# Reading the interface of a minibinder against a glutathione S-transferase family protein

The starting design is a helical, 88-residue minibinder that lays its second helix across a largely hydrophobic surface of the target, a glutathione S-transferase family protein from Pseudomonadota. The structures and outcomes here all come from computation, with no experimental measurements behind them.

Target sequence: MRWFFRHVNPMAKVPALVHNGQTITETAAICAYLADAFPEAGLAPAAPERAAYYRWLFFAAGPVEQAVTNHRAGFIPAPEQEFFFGYGSYERTVDQLERAVLSHPFIAGDRFTAADVYVGSHIGWGLGMQTLPPRAAFLVYAEKLTRRDAYQRAVAKDQALLDAAG

Starting design: MTKEEKEKIFEEAKEEFLDFYANELSDEERMEILAIIQMIEEVEETYPEKRKEIFYSAKYAIVAAIYFIEDGDVDGFVEFLEEIKKEQ

The predicted pose of the binder on its target:
Amino acid sequence: MRWFFRHVNPMAKVPALVHNGQTITETAAICAYLADAFPEAGLAPAAPERAAYYRWLFFAAGPVEQAVTNHRAGFIPAPEQEFFFGYGSYERTVDQLERAVLSHPFIAGDRFTAADVYVGSHIGWGLGMQTLPPRAAFLVYAEKLTRRDAYQRAVAKDQALLDAAG
Amino acid sequence: MTKEEKEKIFEEAKEEFLDFYANELSDEERMEILAIIQMIEEVEETYPEKRKEIFYSAKYAIVAAIYFIEDGDVDGFVEFLEEIKKEQ
Repeated sequence: MRWFFRHVNPMAKVPALVHNGQTITETAAICAYLADAFPEAGLAPAAPERAAYYRWLFFAAGPVEQAVTNHRAGFIPAPEQEFFFGYGSYERTVDQLERAVLSHPFIAGDRFTAADVYVGSHIGWGLGMQTLPPRAAFLVYAEKLTRRDAYQRAVAKDQALLDAAG
Repeated sequence: MTKEEKEKIFEEAKEEFLDFYANELSDEERMEILAIIQMIEEVEETYPEKRKEIFYSAKYAIVAAIYFIEDGDVDGFVEFLEEIKKEQ
């Protein structure tokens, strides 16, 4: 059993959901899938907000993740090489994310959606790990999202597991 | 399998999982785990009966283990562990 969690099943670390005979991978896609599969939860965007919802899900999964990971690892492309990277530069990616959270009460518009869960995770962890700068827009957005009961329950489960391991 | 055997498997798997969770996960892996857990919790507020359907379906053994351990669901966790062993 110990060997199973650590060494044999690499899929144990890869996010995957099997639901109704469908396998969904990528955390952003799992978030979006659950929002659509359980529509009464109200986590899918309204029609006018759907374009922004997709935009910011993919922006977080690609440009934000790549920019943060590379910057944390000390990989800073020379200015003439920035063209080769989809995120451009860390600074441009952070500036664009800041503009996005300033544009509306929630990332896709006026309502909380699964995009806020996923984007909020990147921003909240980025602030906590100091991999994103503590801009006021990020702090205000993250604080608003921490008020959700579901967020608080998720954090409490994490803390309880760490305490039990202790 | 007896009740006692199932309880032993549950406690051994729980001990291994807690050690793995505390010591083997990257910050990014934990971020993604918690996002998925928050989604499950958001859905459960409206669909409380769907909780197990969602987390039990996850091949992401970490999320399933978190919920089985929290629930103390000995039979469910043992069944889940046997199921993912068959995929080896």

In that helix, binder Met31 meets target Trp125, and Met39 nestles among target Cys31, Leu34 and Val117. Binder Glu41 and Glu42 form salt bridges nearby. The first helix touches both ends of the target chain, while a loop around binder Tyr60 follows a target strand.

## The first helix and the binder's tail

The candidate F17K+Q88K scores far below the starting design. Binder Phe17 lies against target Phe5 and Leu161, and lysine keeps neither contact. Gln88 only grazes the target, and Lys88 finds no lasting partner. The lost aromatic contact is the likelier cause, though the pair cannot prove it.

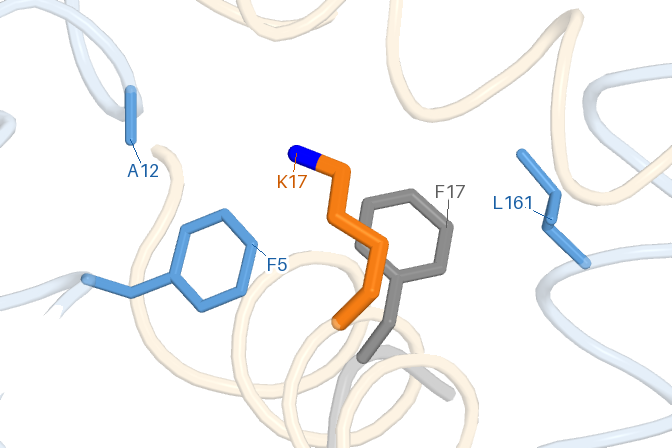
F17K near target Phe5, Ala12 and Leu161, with the old side chain in gray, the new one in orange and target residues in blue. Each close-up shows one of several predicted models, with close polar atoms joined by dashes; the text goes by what most predictions agree on, which may be fewer bonds.

S57N+I84L scores about level with the starting design. Binder Ser57 hydrogen-bonds to the backbone of target Val18, whereas asparagine simply rests against that residue. Leu84 keeps the contact Ile84 makes with target Phe4. Neither swap is kept.

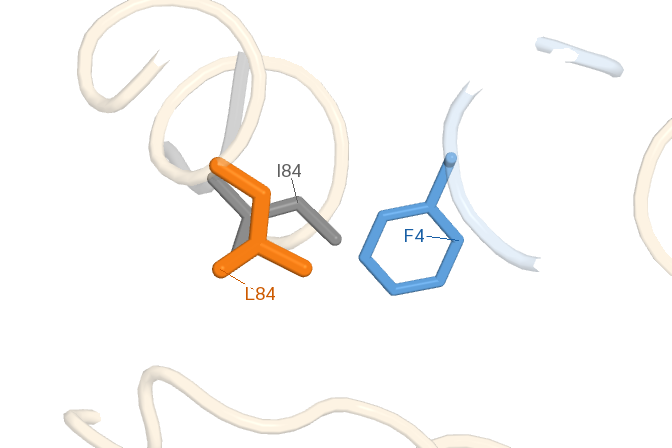
I84L beside target Phe4.

I84E is also expected to make little difference and is set aside. Glutamate still reaches target Phe4, suggesting that this contact does not require a fully hydrophobic side chain.

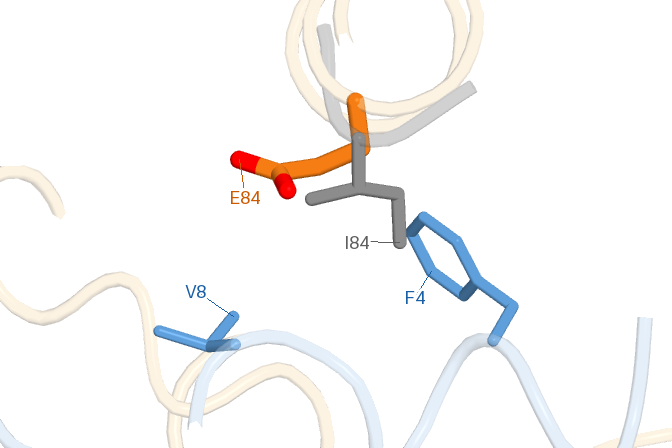
I84E with target Phe4 and Val8.

## Around the central helix

With T46N, the prediction is essentially unchanged, so threonine stays. Both side chains sit against target Glu40 and Ala41, and this spot at the end of the binder's second helix seems to accept either small polar residue.

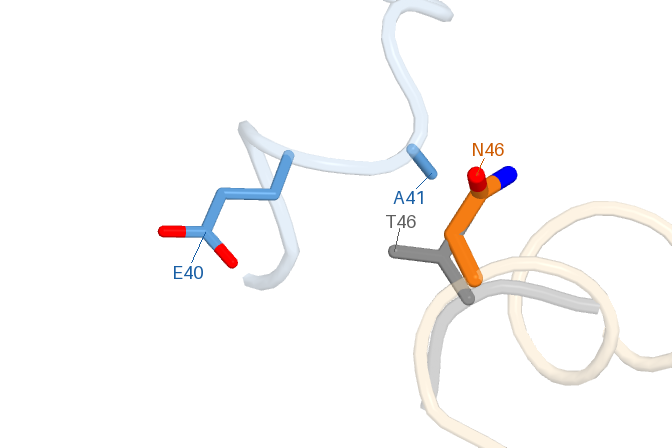
T46N next to target Glu40 and Ala41.

I54L+E70L is expected to be a stronger binder and becomes the best design so far. Binder Ile54 touches target Leu34 and Phe38, while Leu54 keeps only Phe38. Leu70 gives up glutamate's salt bridge to target Lys157 but still lies along that lysine and also reaches Leu161. Leucine plausibly suits the lysine's hydrocarbon stem and its greasy neighbor, although the credit belongs to the pair.

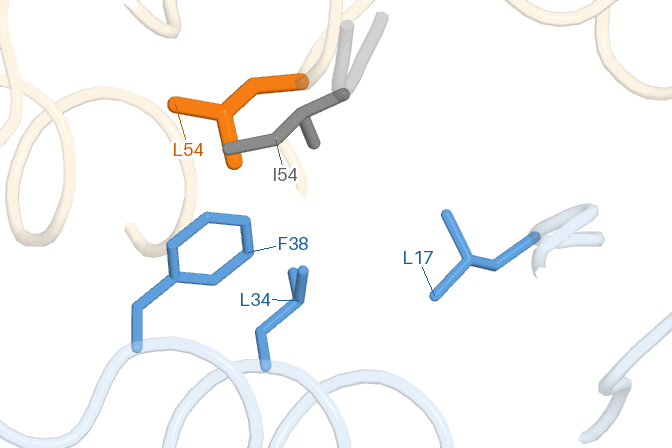
I54L among target Leu17, Leu34 and Phe38.

R30W+R51D is expected to hurt. Binder Arg30 leans on target Trp125 and forms a salt bridge with Asp158. Tryptophan touches both, reaches Leu162 and hydrogen-bonds to Asp158, but cannot pair charges. Asp51 removes the like-charge encounter between binder Arg51 and target Lys157 without finding a partner. The lost salt bridge may outweigh that relief.

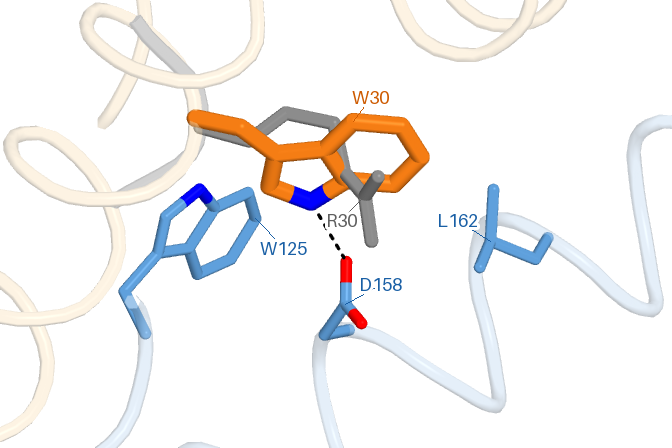
R30W with target Trp125, Asp158 and Leu162.

## The target's N-terminal stretch and neighboring strand

F17D scores far below the best design so far. Binder Phe17 only brushes target Leu161 in this model, while aspartate hydrogen-bonds to the backbone of target Met1, Arg2 and Trp3. The new bonds evidently do not compensate. Both charged replacements tried here appear in poor candidates, suggesting a need for hydrophobic bulk, perhaps partly to support the binder's own fold.

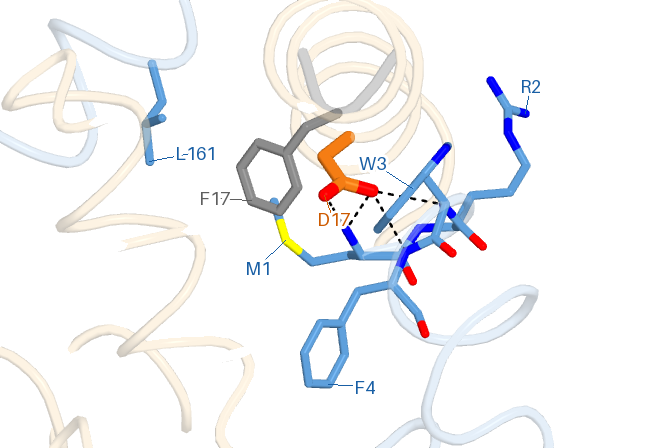
F17D near target Met1, Arg2, Trp3, Phe4 and Leu161.

Y60L is expected to be a weaker binder. Binder Tyr60 spreads across target Ala12, Val14 and Pro15, whereas leucine contacts Ala16 instead. A broad, flat ring probably covers this loop better than a branched side chain can.

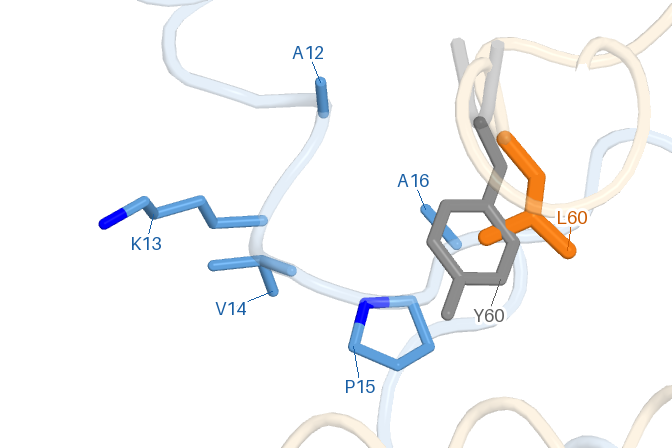
Y60L along target Ala12 through Ala16.

Q38W+Y60L likewise scores below the best design so far. Binder Gln38 contacts target Val117, Ala150 and Tyr151, and tryptophan extends that reach to Phe112 and Leu145. Leu60 again leaves the tyrosine's patch, this time for target Leu17. Since Y60L is unfavorable alone, the result says only that tryptophan fails to rescue it.

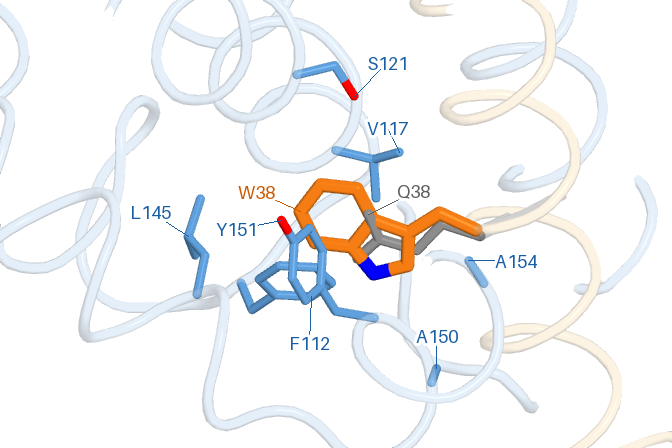
Q38W among target Phe112, Val117, Leu145, Ala150 and Tyr151.

A58Y is expected to help, and it joins I54L+E70L in the best design so far. Binder Ala58 has no consistent contact with the target, but tyrosine settles against Val18 on the strand. With only one swap involved, the gain belongs to this position, probably because the ring covers hydrophobic surface that alanine cannot reach.

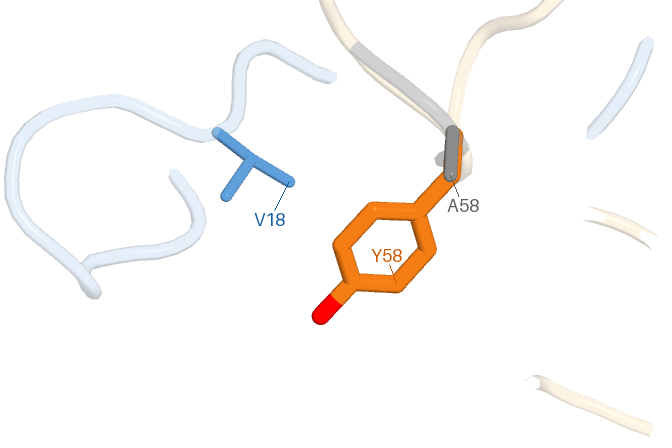
A58Y beside target Val18.

## The hydrophobic center and its flanks

M31K+M39A is expected to be a much weaker binder. Binder Met31 lies against target Ser121, His122 and Trp125. Lysine stays there, with a hydrogen bond to His122 and a salt bridge to target Glu65. Binder Met39 fills the space among target Cys31, Leu34, Leu43, Ala114 and Val117, which alanine scarcely reaches. An emptied pocket and a partly buried charge could each contribute.

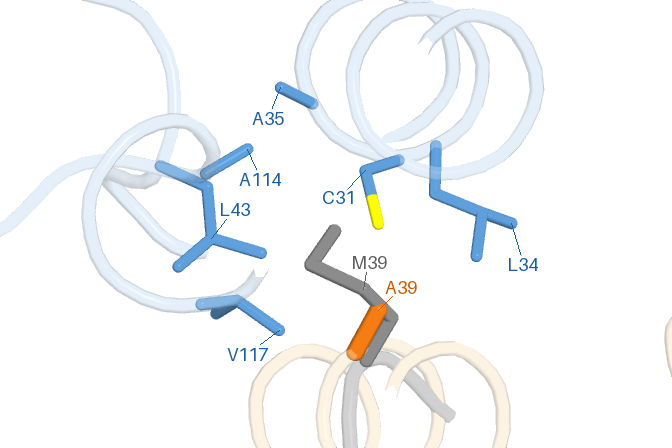
M39A within target Cys31, Leu34, Ala35, Leu43, Ala114 and Val117.

F20L+K85W scores below the best design so far. Leucine preserves binder Phe20's contact with target Lys13, and Trp85 just skims target Val8, where Lys85 has no stable partner. Binder Glu53 loses its hydrogen bond to target His19, but the contacts offer no clear explanation.

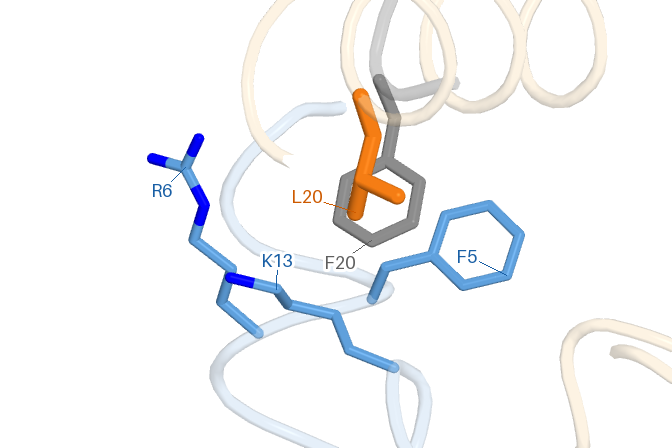
F20L near target Phe5, Arg6 and Lys13.

The single swap L70N is expected to hurt. Asparagine stays against target Lys157 and hydrogen-bonds to its backbone, but loses leucine's contact with Leu161. This fits the earlier move from glutamate to leucine: binder position 70 seems to prefer hydrophobic contact to polar bonding.

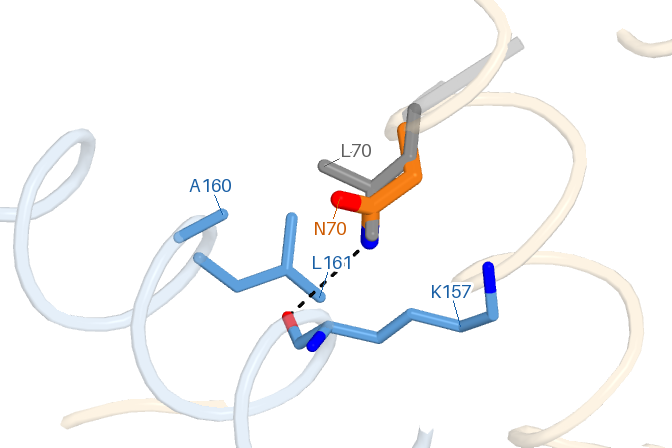
L70N with target Lys157, Ala160 and Leu161.

## The rim near target Phe4 and Val8

I62V+I84G scores on a par with the best design so far and is not kept. Valine loses binder Ile62's contact with target Ala12, and glycine all but gives up Ile84's contact with Phe4. Binder Phe80 now touches Phe4, which may offset the loss.

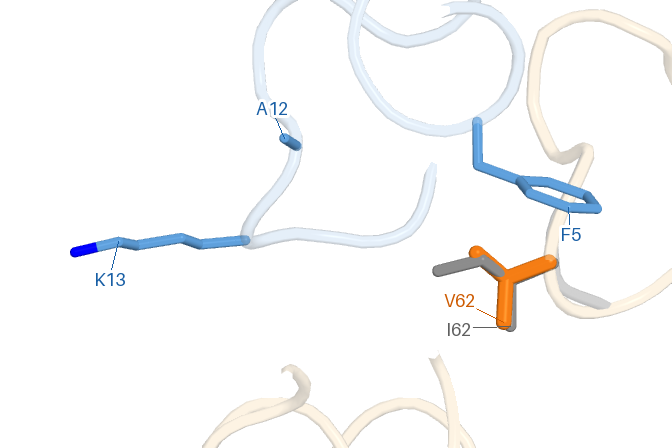
I62V near target Phe5, Ala12 and Lys13.

For Q88V, the expectation is weaker binding. Binder Gln88 makes glancing contact with target His7 and Val8, and valine only with Val8. Elsewhere, binder Glu45 loses its packing against target Arg153, and Glu53 its hydrogen bond to His19. So small a local change does not readily explain the outcome.

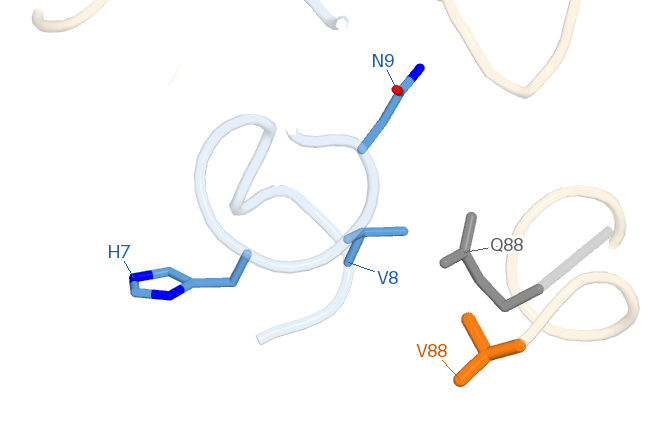
Q88V beside target His7, Val8 and Asn9.

I84L, now on its own, scores far below the best design so far. Leucine leaves target Phe4 and only grazes Val8, and the same Arg153 and His19 contacts disappear. Losing Phe4 is an unconvincing explanation, since the glycine candidate nearly loses it too and holds level. I84L was also tolerated alongside S57N in the starting design, so its effect may depend on the surrounding sequence.

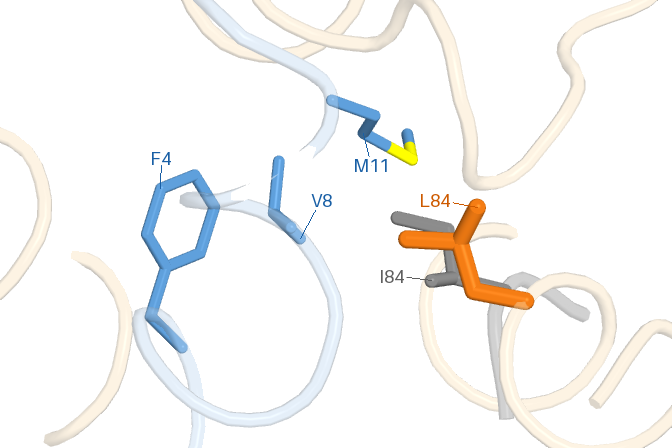
I84L with target Phe4, Val8 and Met11.

## Charged and polar contacts on the first two helices

D19M+Q38Y is expected to be a weaker binder. Methionine gives up binder Asp19's salt bridge to target Arg6 and makes only faint contact with Ala165. Tyr38 keeps glutamine's partners and adds target Ala154, while neighboring binder Ile37 loses contact with Lys157. The missing salt bridge, crowding by the ring, or both could be responsible.

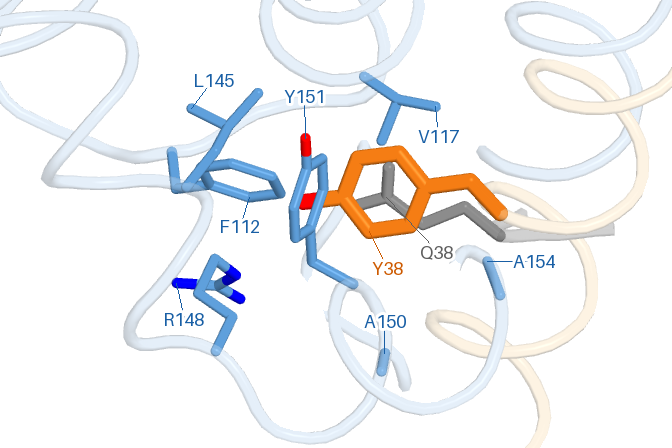
Q38Y among target Phe112, Val117, Arg148, Ala150, Tyr151 and Ala154.

## What this target wants from a binder

The best design overall carries I54L+E70L+A58Y. It scores above the starting design, and its interface is predicted with confidence.

Final design: MTKEEKEKIFEEAKEEFLDFYANELSDEERMEILAIIQMIEEVEETYPEKRKELFYSYKYAIVAAIYFILDGDVDGFVEFLEEIKKEQ

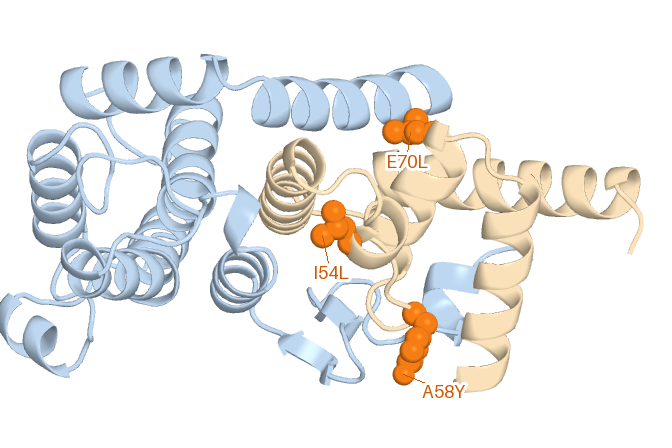
The whole final complex, with the target in pale blue, the binder in pale orange and side chains that differ from the start as orange spheres.

The predictions favor hydrophobic coverage at specific binder positions: Phe17 near target Phe5, Tyr58 on Val18, Tyr60 over Val14 and Pro15, and Leu70 across Lys157 and Leu161. Each is supported by a single-swap comparison. Met31 against target Trp125 and Met39 in the central pocket are also favored, though tested only together, and Leu54 beside target Phe38 comes as part of a pair.

Around these, the models favor keeping binder Arg30 with target Asp158 and Asp19 with Arg6, again on evidence from paired swaps. The salt bridges from binder Glu41 and Glu42 persist but remain untested. Position 46 accepts threonine or asparagine, while the inconsistent results at the tail argue for leaving Ile84 and Gln88 alone.

The predictions disfavor a charge at position 17, leucine in place of the ring at 60, and asparagine at 70. Neither candidate with a large aromatic at 38 comes out ahead. Above all, they caution against trading a well-placed hydrophobic side chain for a new hydrogen bond or salt bridge on this surface.